# Substitutions in a nanobody against a beta-hydroxyacyl-ACP dehydratase

The target was a beta-hydroxyacyl-ACP dehydratase from Flavobacteriales, an enzyme of fatty acid synthesis.

Target sequence: MTTSKKIPAVDLIPQKEPFVFVDHVFDFTDKMFKSTFEVPENHVFVEDGELLKAGFVEVVAQSLAAGLTFFNKDESPKIGFIGEVKGFKINGKAKVKDVLDVAVEVQNEVFNVLIISGKISIQGNLIAEGLLKLVIQDQ

Starting nanobody, numbered sequentially like the target: QVQLQESGGGLVQAGGSLRLSCAASGSISDIDAMTWYRQAPGKQREWVATMLGSGRIVYASSVEGRFTLSRDNAKNTVYLQMNSLKPEDTAVYYCNLYYEDDAYWGQGTQVTVSS

The two are predicted to dock like this:
């Protein structure tokens, strides 16, 4: 487990610009970690200086992928994907240069499915949250 | 509730072409985004291409110039035309749809490119 050191996500996920939604991961515990993402000007999900709603879901998804990759770095690779996301609550907007502070928590695990809570804040104000189901594949 | 079904995969020799379809069980006229991902054996899923509700299309650099997205709203279907296929394009291809506060994924279609 790393301490408070921020770990770059670039080598923890397969995506490349302009489809990257996580900059750093840090503050790992048994079931939780944090990430950050500064909204870039040139990005697939940025239009008119604003991150699209689909971007909030992807921020949590890529943060989860990066954090799980780092947490499990000494084990056989585990490959997961988001099976479905419903009712992700979005109560704010994110503009270019806003820094998204993300909290990711593994709430439950049933067989190969993880139930993940994601919360996104800007300057301490919660702007989006939801649950994601991650399906783990051994391939 | 929207269900997605990919089709059109198969075995093709390098240099060949395939067209993948992603059929949705509901209207795609008002989607926020539709994205194709692919997953090769032993690797994480990687982004291939995205079509936004605005009509803007962006491709990963590895497929730009070879792959083309299109849509048919009357059939609630998005297509991925894959030309000049390479062995490294071998993967299960998944479509994904973002609609309002929800995201949906299909079950995937296998593409195999022989050298």
């Amino acid at each position: 487990m790393t301490t408070s050191k921020k770990i770059p996500a670039v080598d923890l996920i397969p995506q490349k610009e302009p489809f990257v939604f996580v900059d750093h991961v840090f503050d790992f515990t048994d079931k939780m970690f944090k990430s950050t993402f500064e909204v870039p000007e040139n990005h697939v999900f940025v239009e008119d200086g604003e991150l699209l709603k689909a971007g909030f879901v992807e921020v949590v998804a890529q943060s989860l992928a990066a954090g799980l990759t780092f947490f499990n770095k000494d084990e056989s690779p585990k490959i997961g994907f988001i099976g479905e996301v419903k009712g992700f609550k979005i109560n704010g907007k994110a503009k270019v240069k806003d820094v998204l502070d993300v909290a990711v928590e593994v709430q439950n695990e049933v067989f190969n499915v993880l139930i993940i809570s994601g919360k996104i804040s800007i300057q301490g104000n919660l702007i989006a949250e939801g649950l994601l189901k991650l399906v783990i594949q051994d391939q | 509730q929207v269900q997605l079904q990919e089709s059109g995969g198969g075995l093709v020799q390098a240099g060949g072409s395939l067209r993948l379809s992603c059929a949705a069980s509901g209207s795609i006229s008002d989607i926020d985004a539709m994205t194709w991902y692919r997953q090769a054996p032993g690797k994480q899923r990687e982004w291939v291409a995205t079509m936004l509700g605005s009509g803007r299309i962006v491709y990963a650099s590895s497929v730009e110039g070879r792959f083309t997205l299109s849509r048919d709203n009357a059939k609630n279907t998005v297509y991925l035309q894959m030309n000049s296929l390479k062995p490294e394009d071998t993967a299960v291809y998944y479509c994904n749809l973002y609609y309002e506060d929800d995201a949906y994924w299909g079950q995937g279609t296998q593409v195999t490119v022989s050298s």

The site ran from the target's Val44–Glu47 loop, across a helix bearing Lys53, Ala54 and Val57, to the Gly80–Phe88 stretch. All structures and outcomes here are computed predictions, unverified by experiment.

## Round 1: A33V, Y98F, Y99L

The binder's Ala33 rested on target Phe45, while Tyr98 touched target Phe45, Ala54 and Val57 and hydrogen-bonded to Glu58. Binder Tyr99 had no steady partner. With these substitutions, the binder likely ranked below the starting design, which remained the running best.

Val33 additionally reached target Ala54, Phe98 settled on the helix without the Glu58 bond, and Leu99 stayed free. Binder Trp47 and Thr50 left target Val44, which may have contributed, though no single substitution could be blamed.

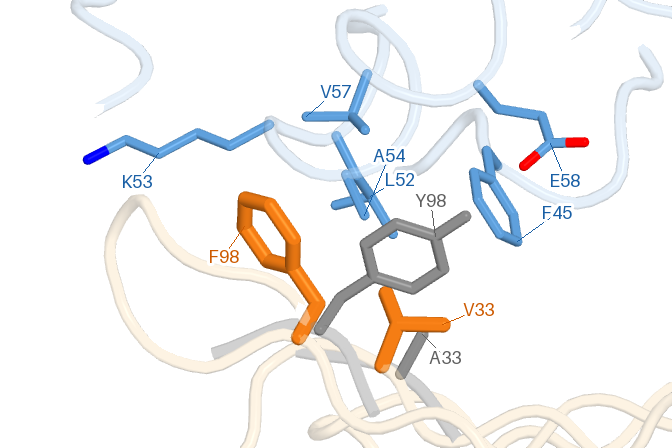
Y98F and A33V near target Phe45, Ala54 and Glu58, with old side chains gray, new ones orange and target residues blue. In every panel, a dashed line is a polar contact in that particular model; only those that persist from model to model count as bonds in the text.

## Round 2: V58Y, Y98F, D102S

Binder Val58 lay against target Val44, Tyr98 against Phe45 and the helix, and Asp102 against Lys86, with a hydrogen bond to the Gly87 backbone. The substitutions enhanced predicted affinity, and all three were carried forward.

Tyr58 and Ser102 kept their predecessors' contacts, Phe98 covered target Lys53, Ala54 and Val57, and binder Asp101 gained a salt bridge to Lys53. The Glu58 bond therefore appeared dispensable.

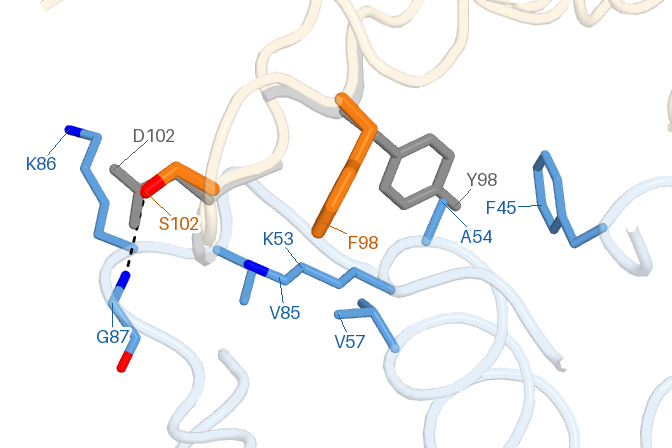
Y98F and D102S beside target Lys53, Val57, Lys86 and Gly87.

## Round 3: S54T, R56K, S102N

Binder Ser54 and Arg56 held target Glu47 by a hydrogen bond and a salt bridge, and Ser102 touched target Lys86 and Gly87. Predicted binding fell short of the running best.

Thr54 and Lys56 preserved both links. Asn102 bonded to target Gly87 but left Lys86, and binder Asp101 lost its hold on Gly87, so the cost may have arisen there.

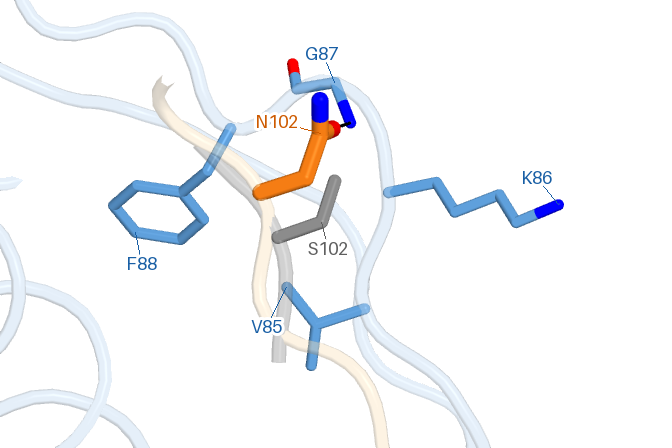
S102N alongside target Val85 to Phe88.

## Round 4: S54L, D101V, S102D

Binder Ser54 bonded to target Glu47, and Ser102 to Gly87. Asp101 paired with the target's Gly87 and Phe88 backbone and formed the salt bridge to Lys53. The modelled effect on engagement was a large reduction, and the variant was dropped.

No reliable complex emerged. Leucine and valine side chains cannot hydrogen-bond or pair with a charge, so polar anchors at both ends of the site were plausibly lost.

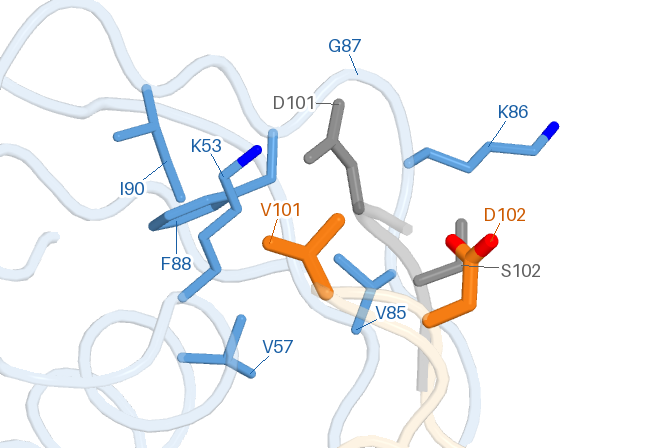
D101V and S102D near target Lys53, Gly87 and Phe88.

## Round 5: L52D, S54T, S102P

The binder's Leu52 nestled among target Phe45, Glu47 and Leu52, while Ser54 and Ser102 bonded to Glu47 and Gly87. These substitutions likely made a far looser binder and were discarded.

The placement was too uncertain to read contacts. Asp52 would put a negative charge in a greasy patch beside target Glu47, and proline lacks both a hydroxyl and a backbone NH; either could have hurt.

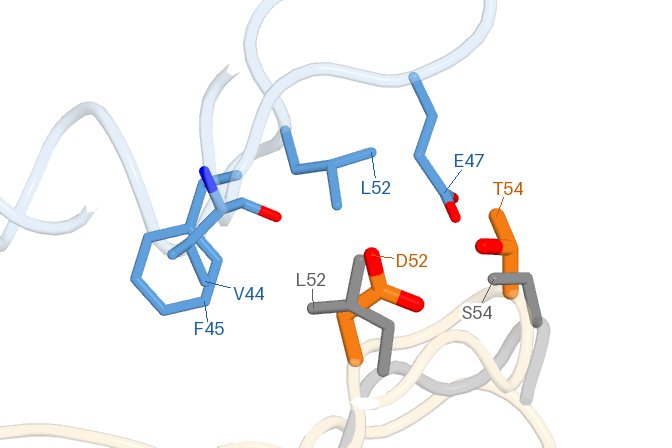
L52D and S54T, laid onto the earlier design's pose, near target Phe45, Glu47 and Leu52.

## Round 6: R56S, D101M, Y104N

Binder Arg56 and Asp101 formed salt bridges to target Glu47 and Lys53, Asp101 also paired with the target backbone, and Tyr104 leaned on Lys86. The variant probably bound much worse and was set aside.

The binder shifted. Ser56 hydrogen-bonded to target Glu47, Asn104 lost contact, and Met101 lay against Lys53, Phe88 and Ile90. Binder residues 101 to 103 lost their bonds to the target backbone, which the new packing apparently could not replace.

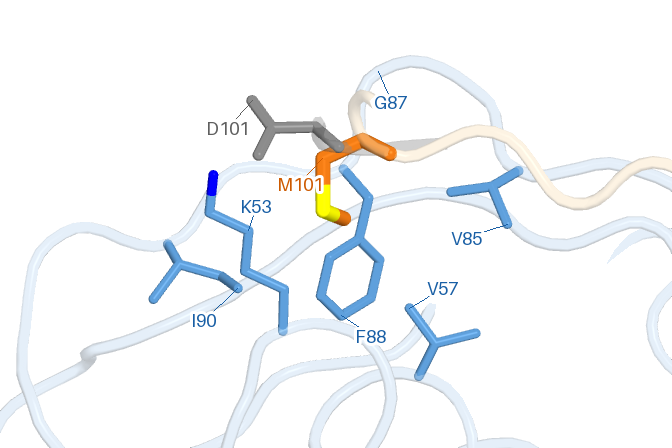
D101M among target Lys53, Phe88 and Ile90.

## Round 7: L52I, Y58F, E100D

Binder Leu52 touched target Phe45, Glu47 and Leu52, Tyr58 covered Val44, and Glu100 grazed Lys53. The variant likely ranked far below the running best, which stood.

Ile52 no longer reached target Glu47, Phe58 stayed on Val44, Asp100 had no partner, and binder Asp101 let go of Gly87. These modest differences did not explain so large a drop.

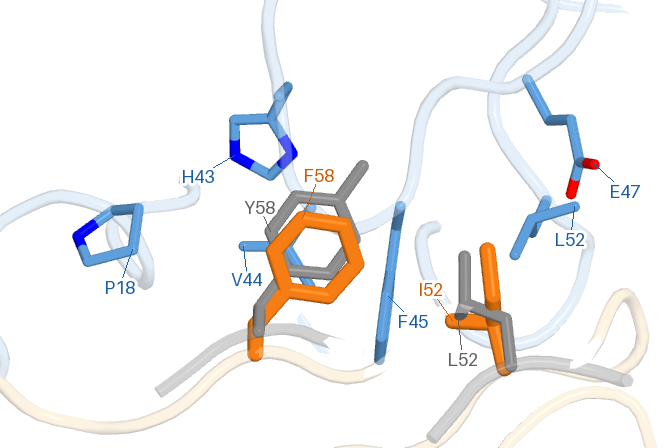
L52I and Y58F near target Val44, Phe45, Glu47 and Leu52.

## Round 8: I31F, Y58V, S102D

Binder Ile31 made no steady contact, Tyr58 sat on target Val44, and Ser102 touched Lys86 and Gly87. The substitutions sharply reduced predicted affinity and were not kept.

Phe31 stayed free, Val58 still met target Val44, and Asp102 retained only the Gly87 bond. Binder Ala33, Trp47 and Thr50 lost contacts with target Phe45 or Val44. Undoing two round 2 substitutions may have loosened the fit on that loop.

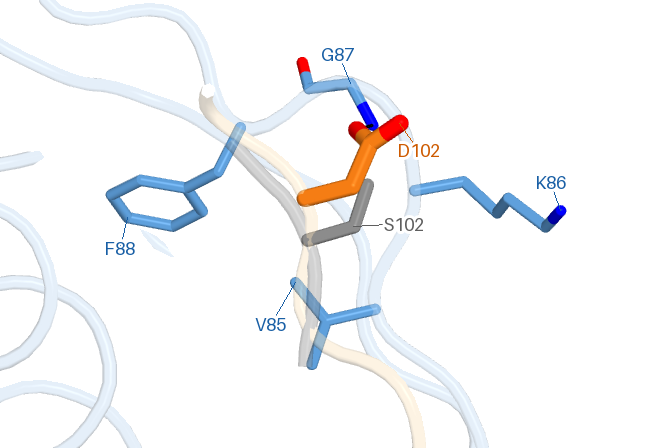
S102D next to target Lys86 and Gly87.

## Round 9: D32E, A33V, D101N

Binder Asp32 had no steady partner, Ala33 touched target Phe45, and Asp101 engaged Lys53, Gly87 and Phe88. Predicted binding surpassed the running best, and this variant took its place.

One carbon longer, Glu32 reached target Leu52 and Lys53 and bonded to the backbone of Lys53 and Ala54, probably suiting the exposed NH groups at the helix start. Val33 added contact with Ala54. Asn101 gave up the salt bridge but kept the backbone pairing and added a bond to Phe88. The gain could not be apportioned among them.

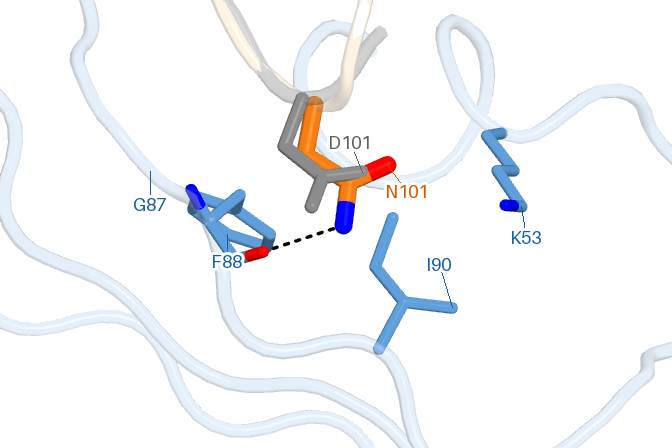
D101N beside target Lys53, Gly87 and Phe88.

## Round 10: V33Y, N101W, A103M

Binder Val33 touched target Phe45 and Ala54, while Asn101 and Ala103 paired with the backbone of Gly87, Phe88 and Val85. Modelled engagement was greatly reduced, leaving the running best unchanged.

Tyr33 kept the same partners. Trp101 spread over target Lys53, Val57, Val85, Phe88 and Ile90, and Met103 lay on Ile82, but both lost their backbone bonds. As in round 6, bulk seemed a poor exchange for that pairing.

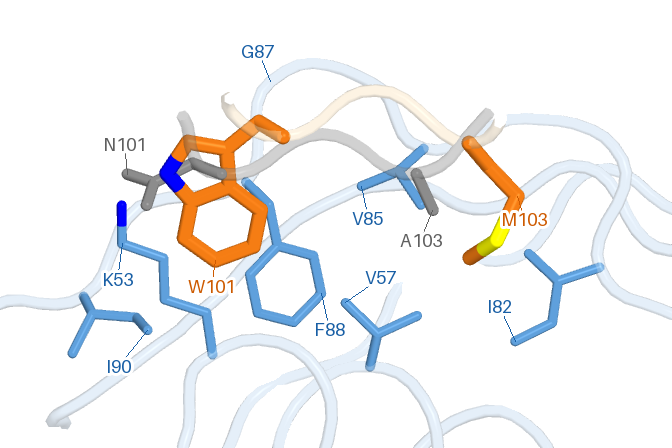
N101W and A103M near target Ile82, Val85, Phe88 and Ile90.

## Round 11: S54Y, F98V, S102I

Binder Ser54 and Ser102 bonded to target Glu47 and Gly87, and Phe98 covered the helix. The result was likely a much looser binder, and it went no further.

The model found no dependable arrangement. Valine may have been too short to cover the target helix, and the serines' replacements too bulky for close polar contacts.

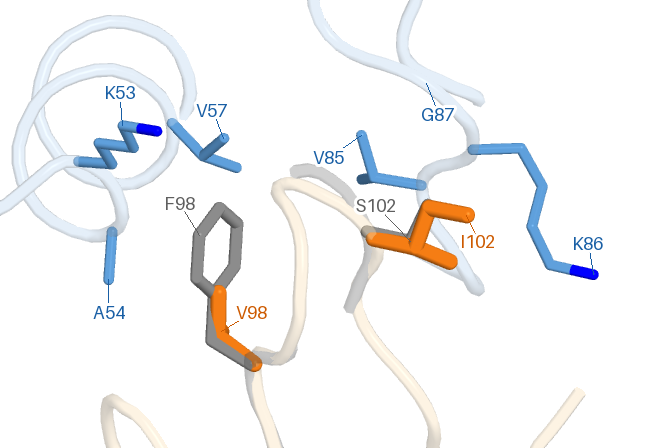
F98V and S102I, laid onto the earlier design's pose, near target Ala54, Val57 and Gly87.

## Round 12: E32L, F98L, N101D

Binder Glu32 bonded to the start of the target helix, Phe98 lay on that helix, and Asn101 paired with Gly87 and Phe88. The variant probably bound far worse and was dropped.

Its position on the target was unresolved. Asp101 had been compatible with earlier poses, so suspicion fell more on losing Glu32's carboxylate and Phe98's ring.

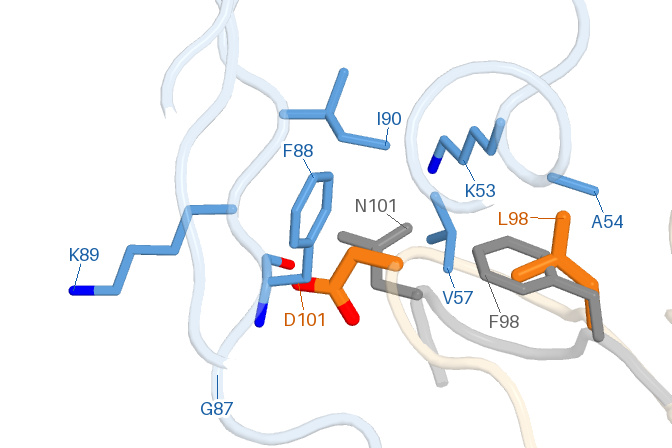
N101D and F98L near target Lys53, Val57 and Phe88.

## Round 13: Y58H, S102L, A103E

Binder Tyr58 rested on target Val44, Ser102 bonded to Gly87, and Ala103 paired with Val85. With these substitutions, the binder likely ranked below the running best, which was retained.

His58 stayed on target Val44, but Leu102 lost contact and Glu103 only brushed Val57 and Val85. Losing two bonds to the target backbone was the likeliest cost.

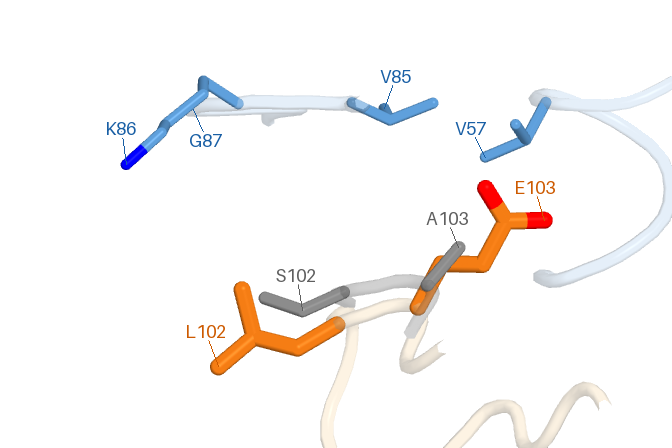
A103E and S102L near target Val57, Val85 and Gly87.

## Round 14: I31F, I57T, Y58H

Binder Ile31 and Ile57 had no steady partners, and Tyr58 lay on target Val44. The substitutions raised predicted affinity, giving a new running best.

Phe31 and Thr57 made no steady contacts, while His58 both touched target Val44 and hydrogen-bonded to its backbone. That bond may have helped, although His58 had not formed it in round 13 and was never tested alone.

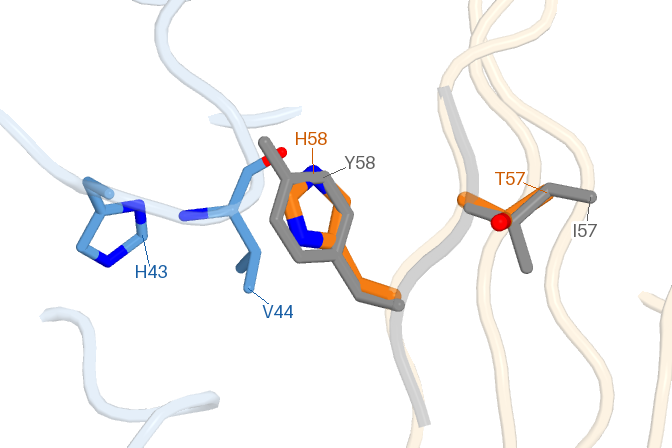
Y58H and I57T near target His43 and Val44.

## Round 15: Y59W, F98Y, S102N

Binder Tyr59 had no steady contact, Phe98 covered target Lys53, Ala54 and Val57, and Ser102 bonded to Gly87. Predicted binding was weaker than that of the running best, which stayed.

Trp59 grazed target Pro18, Tyr98 left Lys53 without regaining the Glu58 bond, and Asn102 lost the Gly87 bond. Binder Gln1 and Gln44 also lost hydrogen bonds, suggesting a less snug fit along the target's Lys78–Gly87 stretch.

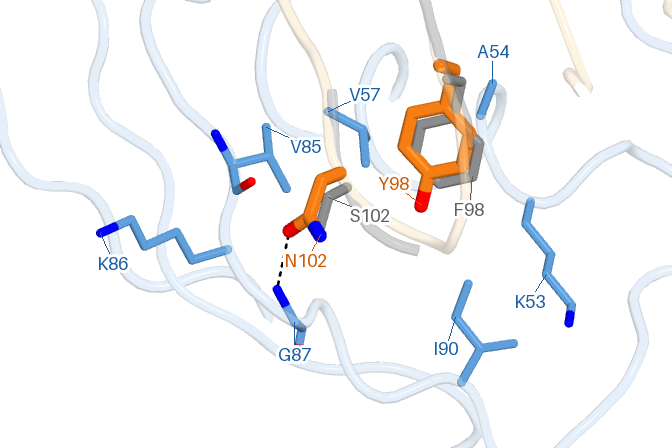
F98Y and S102N near target Lys53, Val57 and Gly87.

## The overall best design

The round 14 design was the best overall, with a confidently modelled interface and far better predicted binding than the start. It carried I31F, D32E, A33V, I57T, V58H, Y98F, D101N and D102S.

Final sequence: QVQLQESGGGLVQAGGSLRLSCAASGSISDFEVMTWYRQAPGKQREWVATMLGSGRTHYASSVEGRFTLSRDNAKNTVYLQMNSLKPEDTAVYYCNLFYENSAYWGQGTQVTVSS

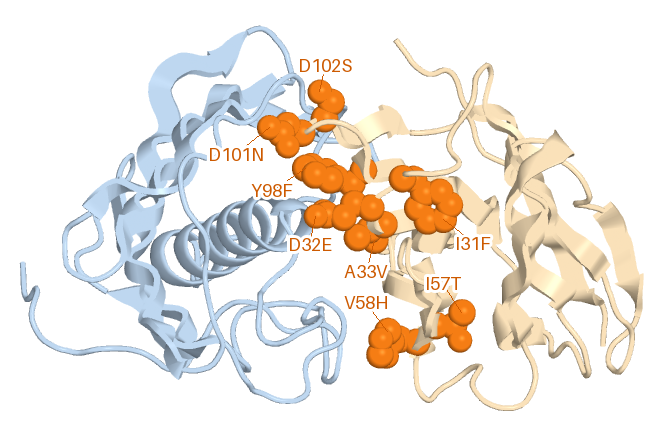
The whole final complex, target pale blue and binder pale orange, with side chains that differ from the start as orange spheres.

## What this target wants from a binder

Because substitutions came in threes, these preferences are inferences. Along target Val85 to Phe88, the predictions favor backbone hydrogen bonding from compact binder residues: Asn101, Ser102 and Ala103. At the target helix, they favor a long acidic side chain at binder position 32, a small hydrophobic one at 33 and phenylalanine at 98.

Around target Val44 to Glu47, they favor binder Leu52 for packing, Ser54 and Arg56 as hydrogen-bond donors, and a ring at 58, with histidine also able to bond to the backbone. Binder framework residues Tyr37, Arg45 and Trp47, never varied, covered target Pro18, Phe19 and Phe81.

The predictions disfavor bulky or hydrophobic replacements at binder positions 101 to 103, large residues at 54, an acid at 52 and aliphatic side chains at 98. Above all, they favor keeping the bonds to the target backbone over trading them for extra packing.